Researcher: The target is a bacterial dodecin domain-containing protein: MAKAKSKKTRGGGESVYRITELVGTSPVSWEDAVQRAVATAAGSLRDLRIADIEKLDVKIDGGKVVAYRARVALSFKYES

The starting design is an 86-residue minibinder: SEKEELRILAEIVKATFAKNRVSIEIEDDGTKLAMLRALQASKTKEEFGERIKALLTKMGMESESDLAAIGRVFAQAFDPLKAKLQ

This is the structural model for those sequences.
């Protein structure tokens, strides 16, 4: 399940930007972990865009790769 | 001792991965030992990276881009590891 977190920044006369932070998980790859996070957020937010991959994790146990995790920050201009 | 070598390997790998915004969480000593043996068998950082990629492929990692990224980070750890572990 992705975890969303929004932040606003403000400058004189500049657009307002929002940042939503998600953690995706996958048994197959980092790309899939990112895609699952985005898909979950897309179901909750309209016109979502990926801005940054902040951190990638891989977990190994019992001689096998057992989990991929990706923390991503989505940044978009709020217009509606 | 082997236990101390595994501790040093884990410490340096963690520090190297943190610089690259990647982390690897290894829960089993068997995998840590296999990585130590890969290091011991390697003469260059490029060879170490390739041995790690082969190991991770055997352990189920299939993405070429994920393998390349991890191989590069392990290669960066090679010189510090060799210096500390002989």
């Amino acid at each position: 399940m992705a975890k969303a977190k929004s932040k606003k920044t403000r400058g004189g006369g500049e657009s307002v930007y929002r940042i939503t932070e998600l953690v995706g998980t996958s048994p197959v790859s980092w790309e899939d972990a990112v895609q699952r996070a985005v898909a979950t957020a897309a179901g909750s937010l309209r016109d979502l865009r990926i801005a940054d991959i902040e951190k990638l994790d891989v977990k190994i146990d019992g001689g096998k790769v057992v989990a991929y995790r990706a923390r991503v920050a989505l940044s978009f201009k709020y217009e509606s | 001792s082997e236990k101390e070598e595994l501790r040093i390997l884990a410490e340096i790998v963690k520090a190297t991965f943190a610089k690259n915004r990647v982390s690897i969480e290894i829960e089993d000593d068997g995998t840590k030992l296999a990585m130590l043996r890969a290091l011991q068998a390697s003469k260059t950082k490029e060879e170490f990276g390739e041995r790690i990629k082969a190991l991770l492929t055997k352990m189920g990692m299939e993405s070429e881009s994920d393998l390349a990224a991890i191989g590069r980070v392990f290669a960066q750890a090679f010189d510090p590891l060799k210096a500390k572990l002989q």

Where do they meet?

Modeller: A binder strand pairs with the target strand from Leu56 to Ile60, while binder side chains cover target Trp30, Val58, Ile60, Val65 and Tyr68. These structures and all binding effects, however plausible, are predicted rather than measured.

Researcher: Binder Thr31 touches target Ile60, and binder Ile70 lies against target Trp30. What does T31S/I70M do?

Modeller: Predicted binding improves, and this mutant becomes the parent sequence. The serine only grazes target Ile60 and Gly63, the methionine keeps the tryptophan contact, and binder Ile26 now reaches target Ile60. The packing may fit better, but neither edit can be credited alone.

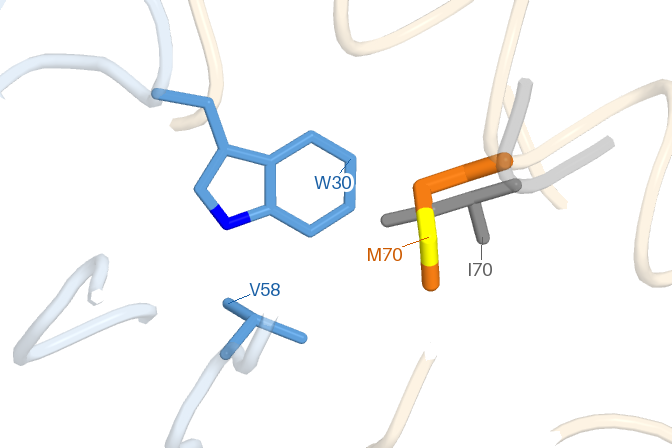
I70M near target Trp30 and Val58, with the old side chain gray, the new orange and target residues blue. Here and below, any dashes link polar atoms that lie close in one sampled model; the text follows the consensus of the predictions, so the two can differ.

Researcher: And D66T? Binder Asp66 rests against target Trp30 and hydrogen-bonds to its backbone.

Modeller: The modelled interaction gets weaker. Threonine touches target Trp30 and Tyr68 and hydrogen-bonds to Glu31, which apparently cannot compensate for losing the backbone bond.

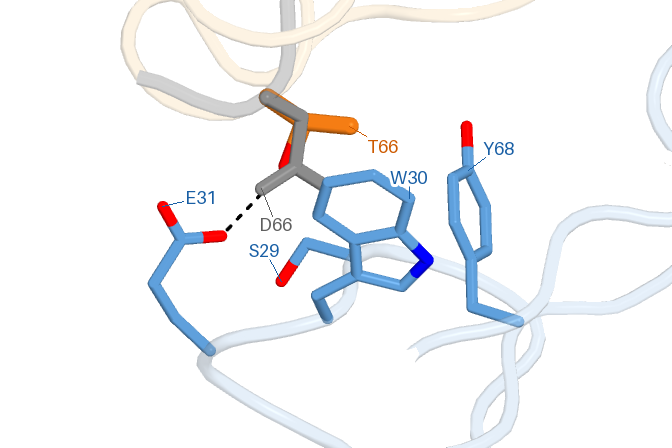
D66T near target Trp30, Glu31 and Tyr68.

Researcher: Binder Asp28 sits against target Asp61 and hydrogen-bonds to the backbone of Gly62 and Gly63. What about D28Y?

Modeller: It is predicted to be severely damaging. No reliable bound structure emerges; perhaps a bulky ring cannot replace a short hydrogen-bonding group at this tight turn.

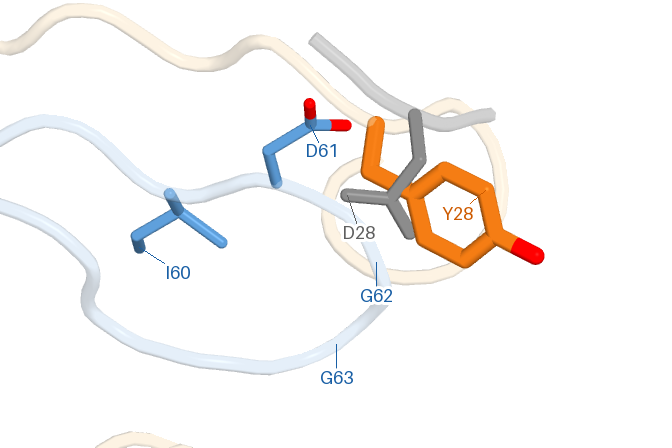
D28Y overlaid on the parent's pose, beside target Asp61, Gly62 and Gly63.

Researcher: What of E25Q/E27K? Both binder glutamates touch target Lys59, and Glu25 forms a salt bridge with target Arg69.

Modeller: Predicted binding is essentially unchanged, so the parent sequence stays. Glutamine trades the salt bridge for a hydrogen bond to target Asp57. Both positions keep their backbone pairing, which probably matters more than charge.

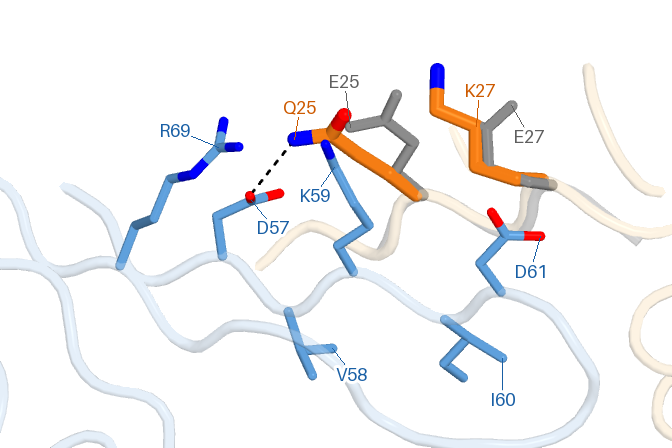
E25Q/E27K with target Asp57, Lys59, Asp61 and Arg69.

Researcher: How does E27D/D28Y fare? Binder Glu27 contacts target Lys59, Ile60 and Asp61, and binder Asp28 holds the glycine turn.

Modeller: Predicted binding falls sharply, and the binder cannot be placed with confidence. The tyrosine could account for this, given its effect alone, leaving the contribution of E27D unknown.

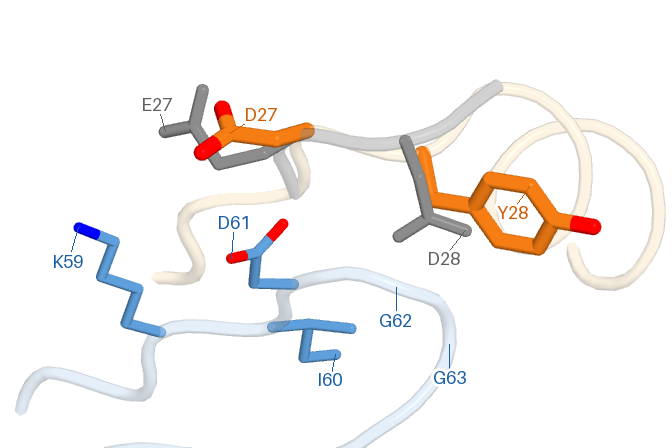
E27D/D28Y along target Lys59 to Gly63.

Researcher: And E25I/D66F? The binder glutamate contacts target Lys59 and Arg69; the aspartate bonds to target Trp30.

Modeller: The pair is predicted to be strongly deleterious. Isoleucine retains only the strand pairing, while phenylalanine touches target Trp30 and Val58 without the backbone bond. That loss echoes D66T, though either edit could contribute.

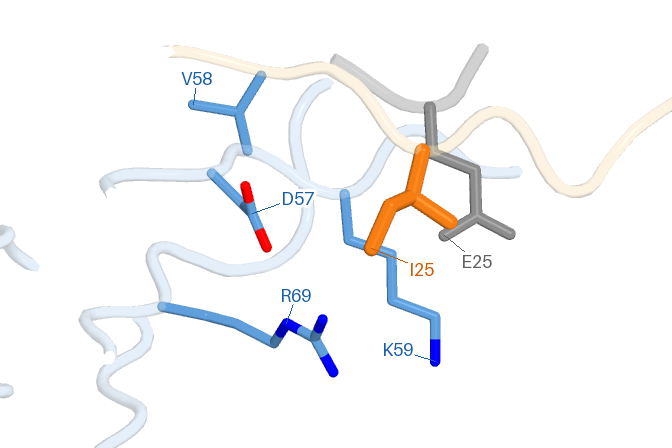
E25I near target Asp57, Lys59 and Arg69.

Researcher: Binder Ile24 nestles against target Val58 and Ile60. What happens with I24Y?

Modeller: Predicted binding is reduced. Tyrosine keeps only the valine contact, suggesting that a large, polar-tipped ring suits this hydrophobic patch less well.

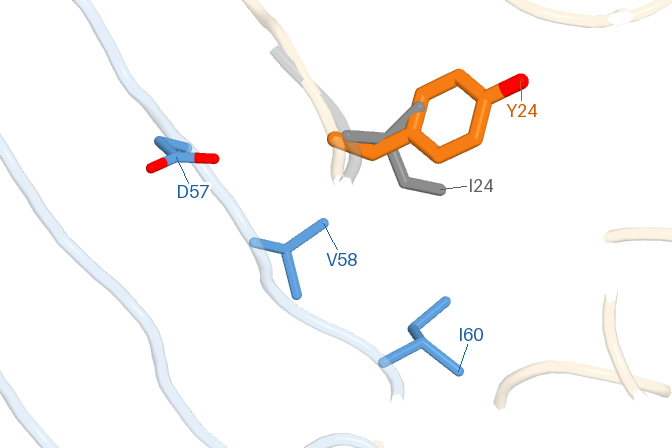
I24Y beside target Val58 and Ile60.

Researcher: What about E25K, reversing the charge that pairs with target Arg69?

Modeller: It is predicted to be tolerated, but is not carried forward. Lysine sits near that arginine's like charge yet preserves the backbone bonds to target Val58 and Ile60, so the salt bridge seems dispensable.

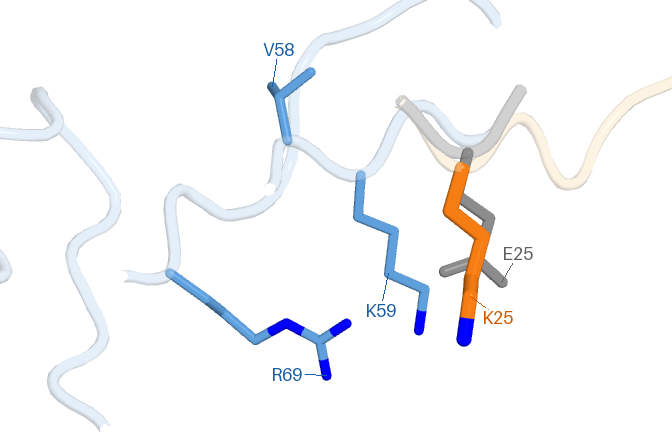
E25K with target Val58, Lys59 and Arg69.

Researcher: And R21N/M59L? Binder Arg21 contacts target Asp52, Glu54 and Leu56; binder Met59 contacts target Ile60 and Gly63 through Val65.

Modeller: This mutant is predicted to be neutral, and the parent sequence stands. Leucine reproduces methionine's contacts, while asparagine keeps just the backbone bond to target Leu56. Salt bridges to target Asp52 and Arg69 disappear, apparently at little cost.

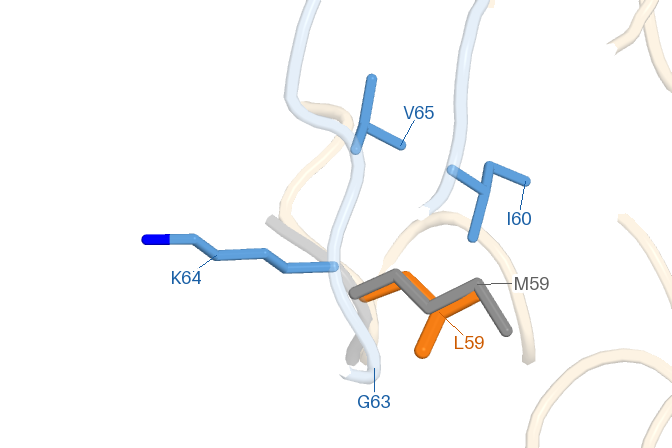
M59L against target Ile60, Gly63, Lys64 and Val65.

Researcher: Binder Ile26 touches target Ile60, and binder Met61 covers target Val65 and Tyr68. What does I26V/M61L do?

Modeller: The modelled interaction gets much weaker, with no dependable pose. Both edits preserve hydrophobicity, so reach or shape may matter at one or both positions.

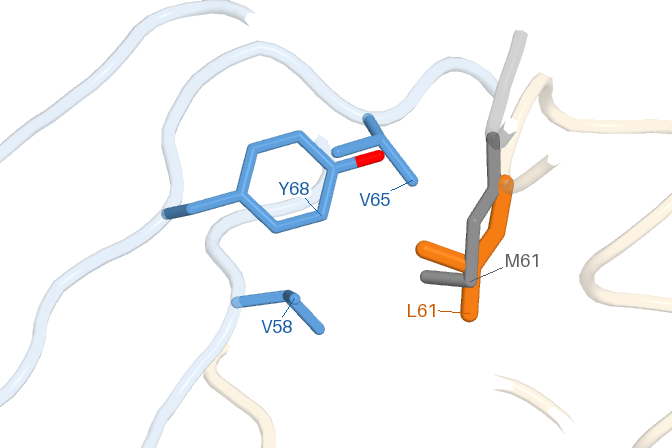
M61L near target Val58, Val65 and Tyr68.

Researcher: And M70E, where the binder methionine lies on target Trp30?

Modeller: That is predicted to be highly damaging. The binder's placement becomes uncertain, plausibly because burying a carboxylate against an aromatic ring is costly.

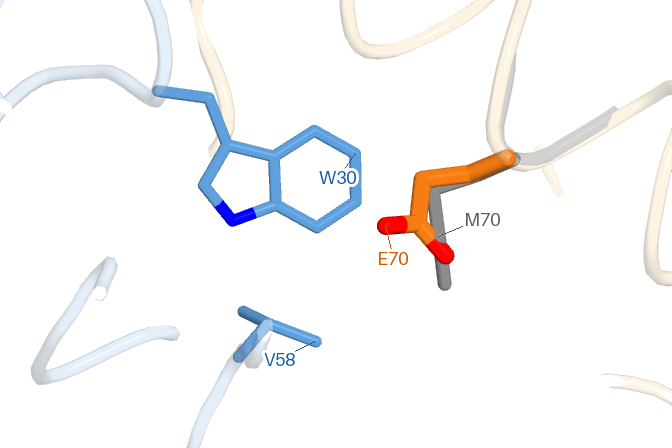
M70E overlaid on the parent's pose, beside target Trp30 and Val58.

Researcher: Binder Ala69 only brushes target Trp30. What about A69I?

Modeller: The edit is predicted to be advantageous and joins the parent sequence. Isoleucine packs against the tryptophan, probably burying more of its ring. Elsewhere, binder Glu25 loses its salt bridge.

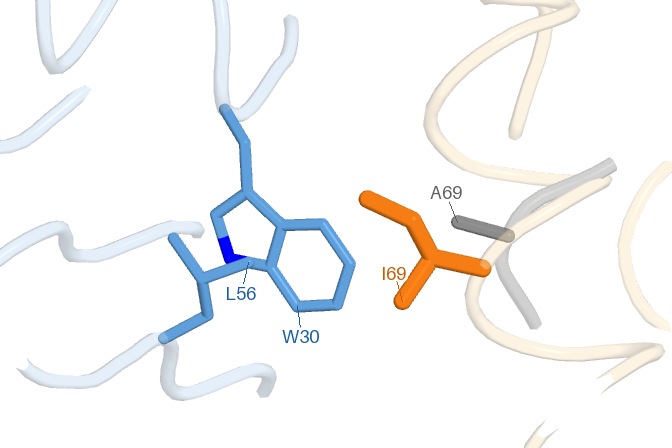
A69I beside target Trp30 and Leu56.

Researcher: How does E25K behave in this background, where the glutamate still touches target Lys59?

Modeller: Predicted binding stays about level, and glutamate is retained. Lysine loses that contact but keeps the backbone pairing, again the likely reason for tolerance.

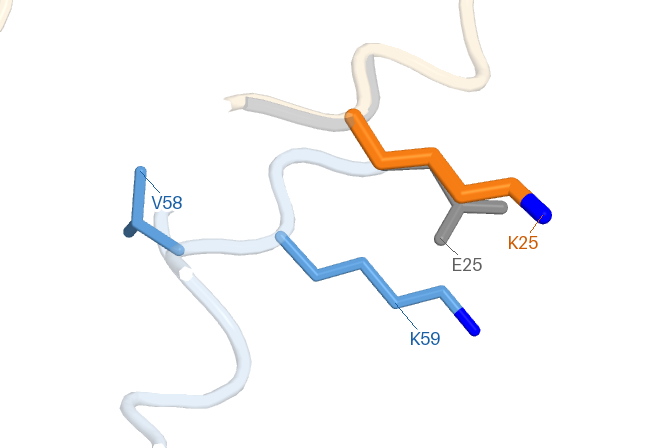
E25K near target Val58 and Lys59.

Researcher: And V22M/E27K? Binder Val22 touches target Trp30; binder Glu27 lies against target Lys59 and Asp61.

Modeller: The modelled interaction gets stronger, and both edits enter the parent sequence. Methionine spans target Trp30 and Leu56, while lysine keeps glutamate's contacts, though binder Ile24 loses touch with target Ile60. Longer hydrophobic reach may help, as may a positive charge near target Asp61; neither effect is isolated.

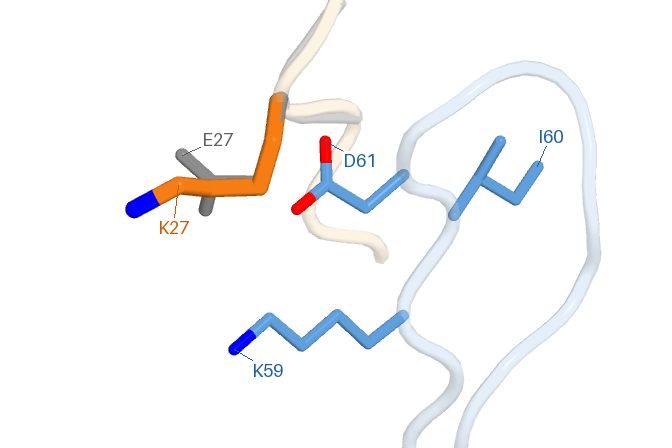
E27K beside target Lys59, Ile60 and Asp61.

Researcher: What does M22I do to that contact with target Trp30 and Leu56?

Modeller: It is predicted to be deleterious. Isoleucine touches both residues too, so the contacts do not explain the difference. Methionine's flexibility might allow a closer fit.

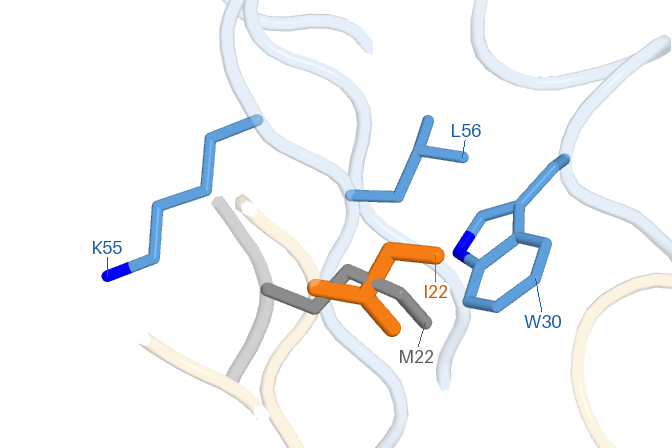
M22I near target Trp30 and Leu56.

Researcher: Binder Asp66 bonds to target Trp30 but sits near the like charge of target Glu31. What about D66K?

Modeller: Predicted binding is greatly reduced. Lysine forms a salt bridge with that glutamate, but the backbone bond vanishes and binder Ile69 comes off the tryptophan. Aspartate's hydrogen bond appears more valuable than matching charges.

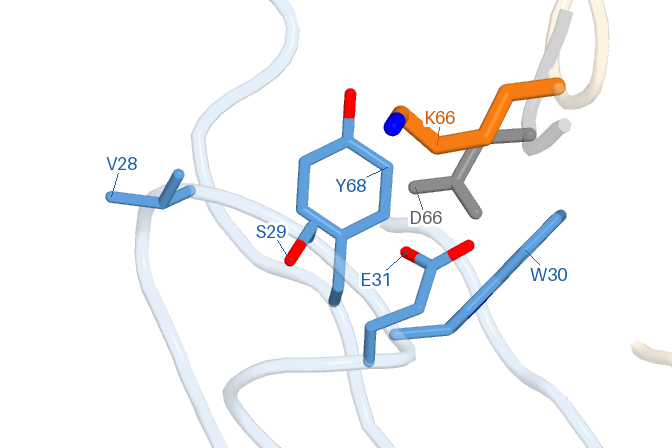
D66K with target Ser29, Trp30, Glu31 and Tyr68.

Researcher: And D66S/M70E? Both original residues contact target Trp30, and the methionine also reaches target Val58.

Modeller: The combination is predicted to be very damaging and yields no trustworthy pose. M70E was similarly costly alone, so serine's share is unclear.

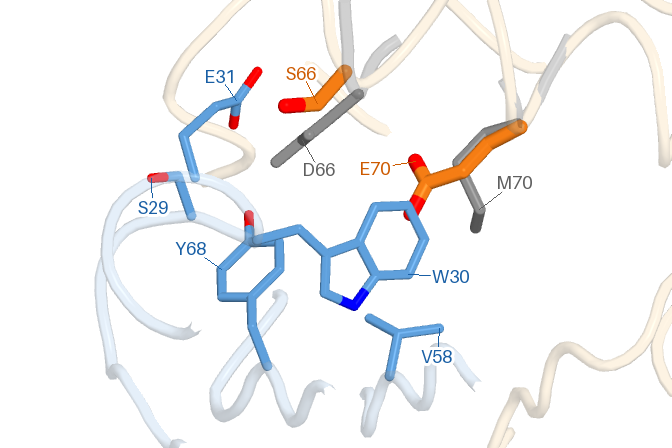
D66S/M70E overlaid on the parent's pose, near target Trp30, Glu31 and Val58.

Researcher: Which design comes out best?

Modeller: The one carrying V22M/E27K/T31S/A69I/I70M, with a confidently modelled interface and predicted binding far better than at the start: SEKEELRILAEIVKATFAKNRMSIEIKDDGSKLAMLRALQASKTKEEFGERIKALLTKMGMESESDLAIMGRVFAQAFDPLKAKLQ

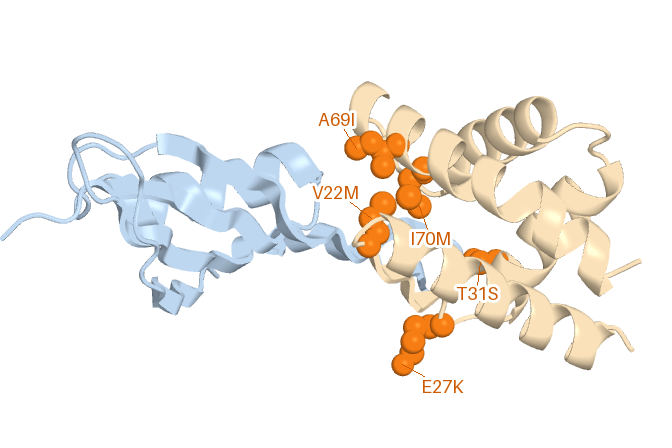
The final complex, with the target pale blue, the binder pale orange and side chains that differ from the start as orange spheres.

Researcher: What does this target want from a binder?

Modeller: The predictions favor a strand paired with target Leu56, Val58 and Ile60, plus hydrophobic cover for target Trp30 from binder Met22, Ile69 and Met70. They also favor short hydrogen-bond acceptors facing the target backbone, here binder Asp28 and Asp66, despite nearby negative charges. Binder Ile24, Ile26 and Met61, with methionine or leucine at 59, supply the remaining hydrophobic packing.

Binder positions 21, 25 and 27 pair through their backbones and appear to accept changes of charge. The predictions argue against tyrosine at 24 or 28, isoleucine replacing Met22, glutamate at 70, the I26V/M61L pair, and giving up the backbone bond of binder Asp66 for extra packing or a salt bridge.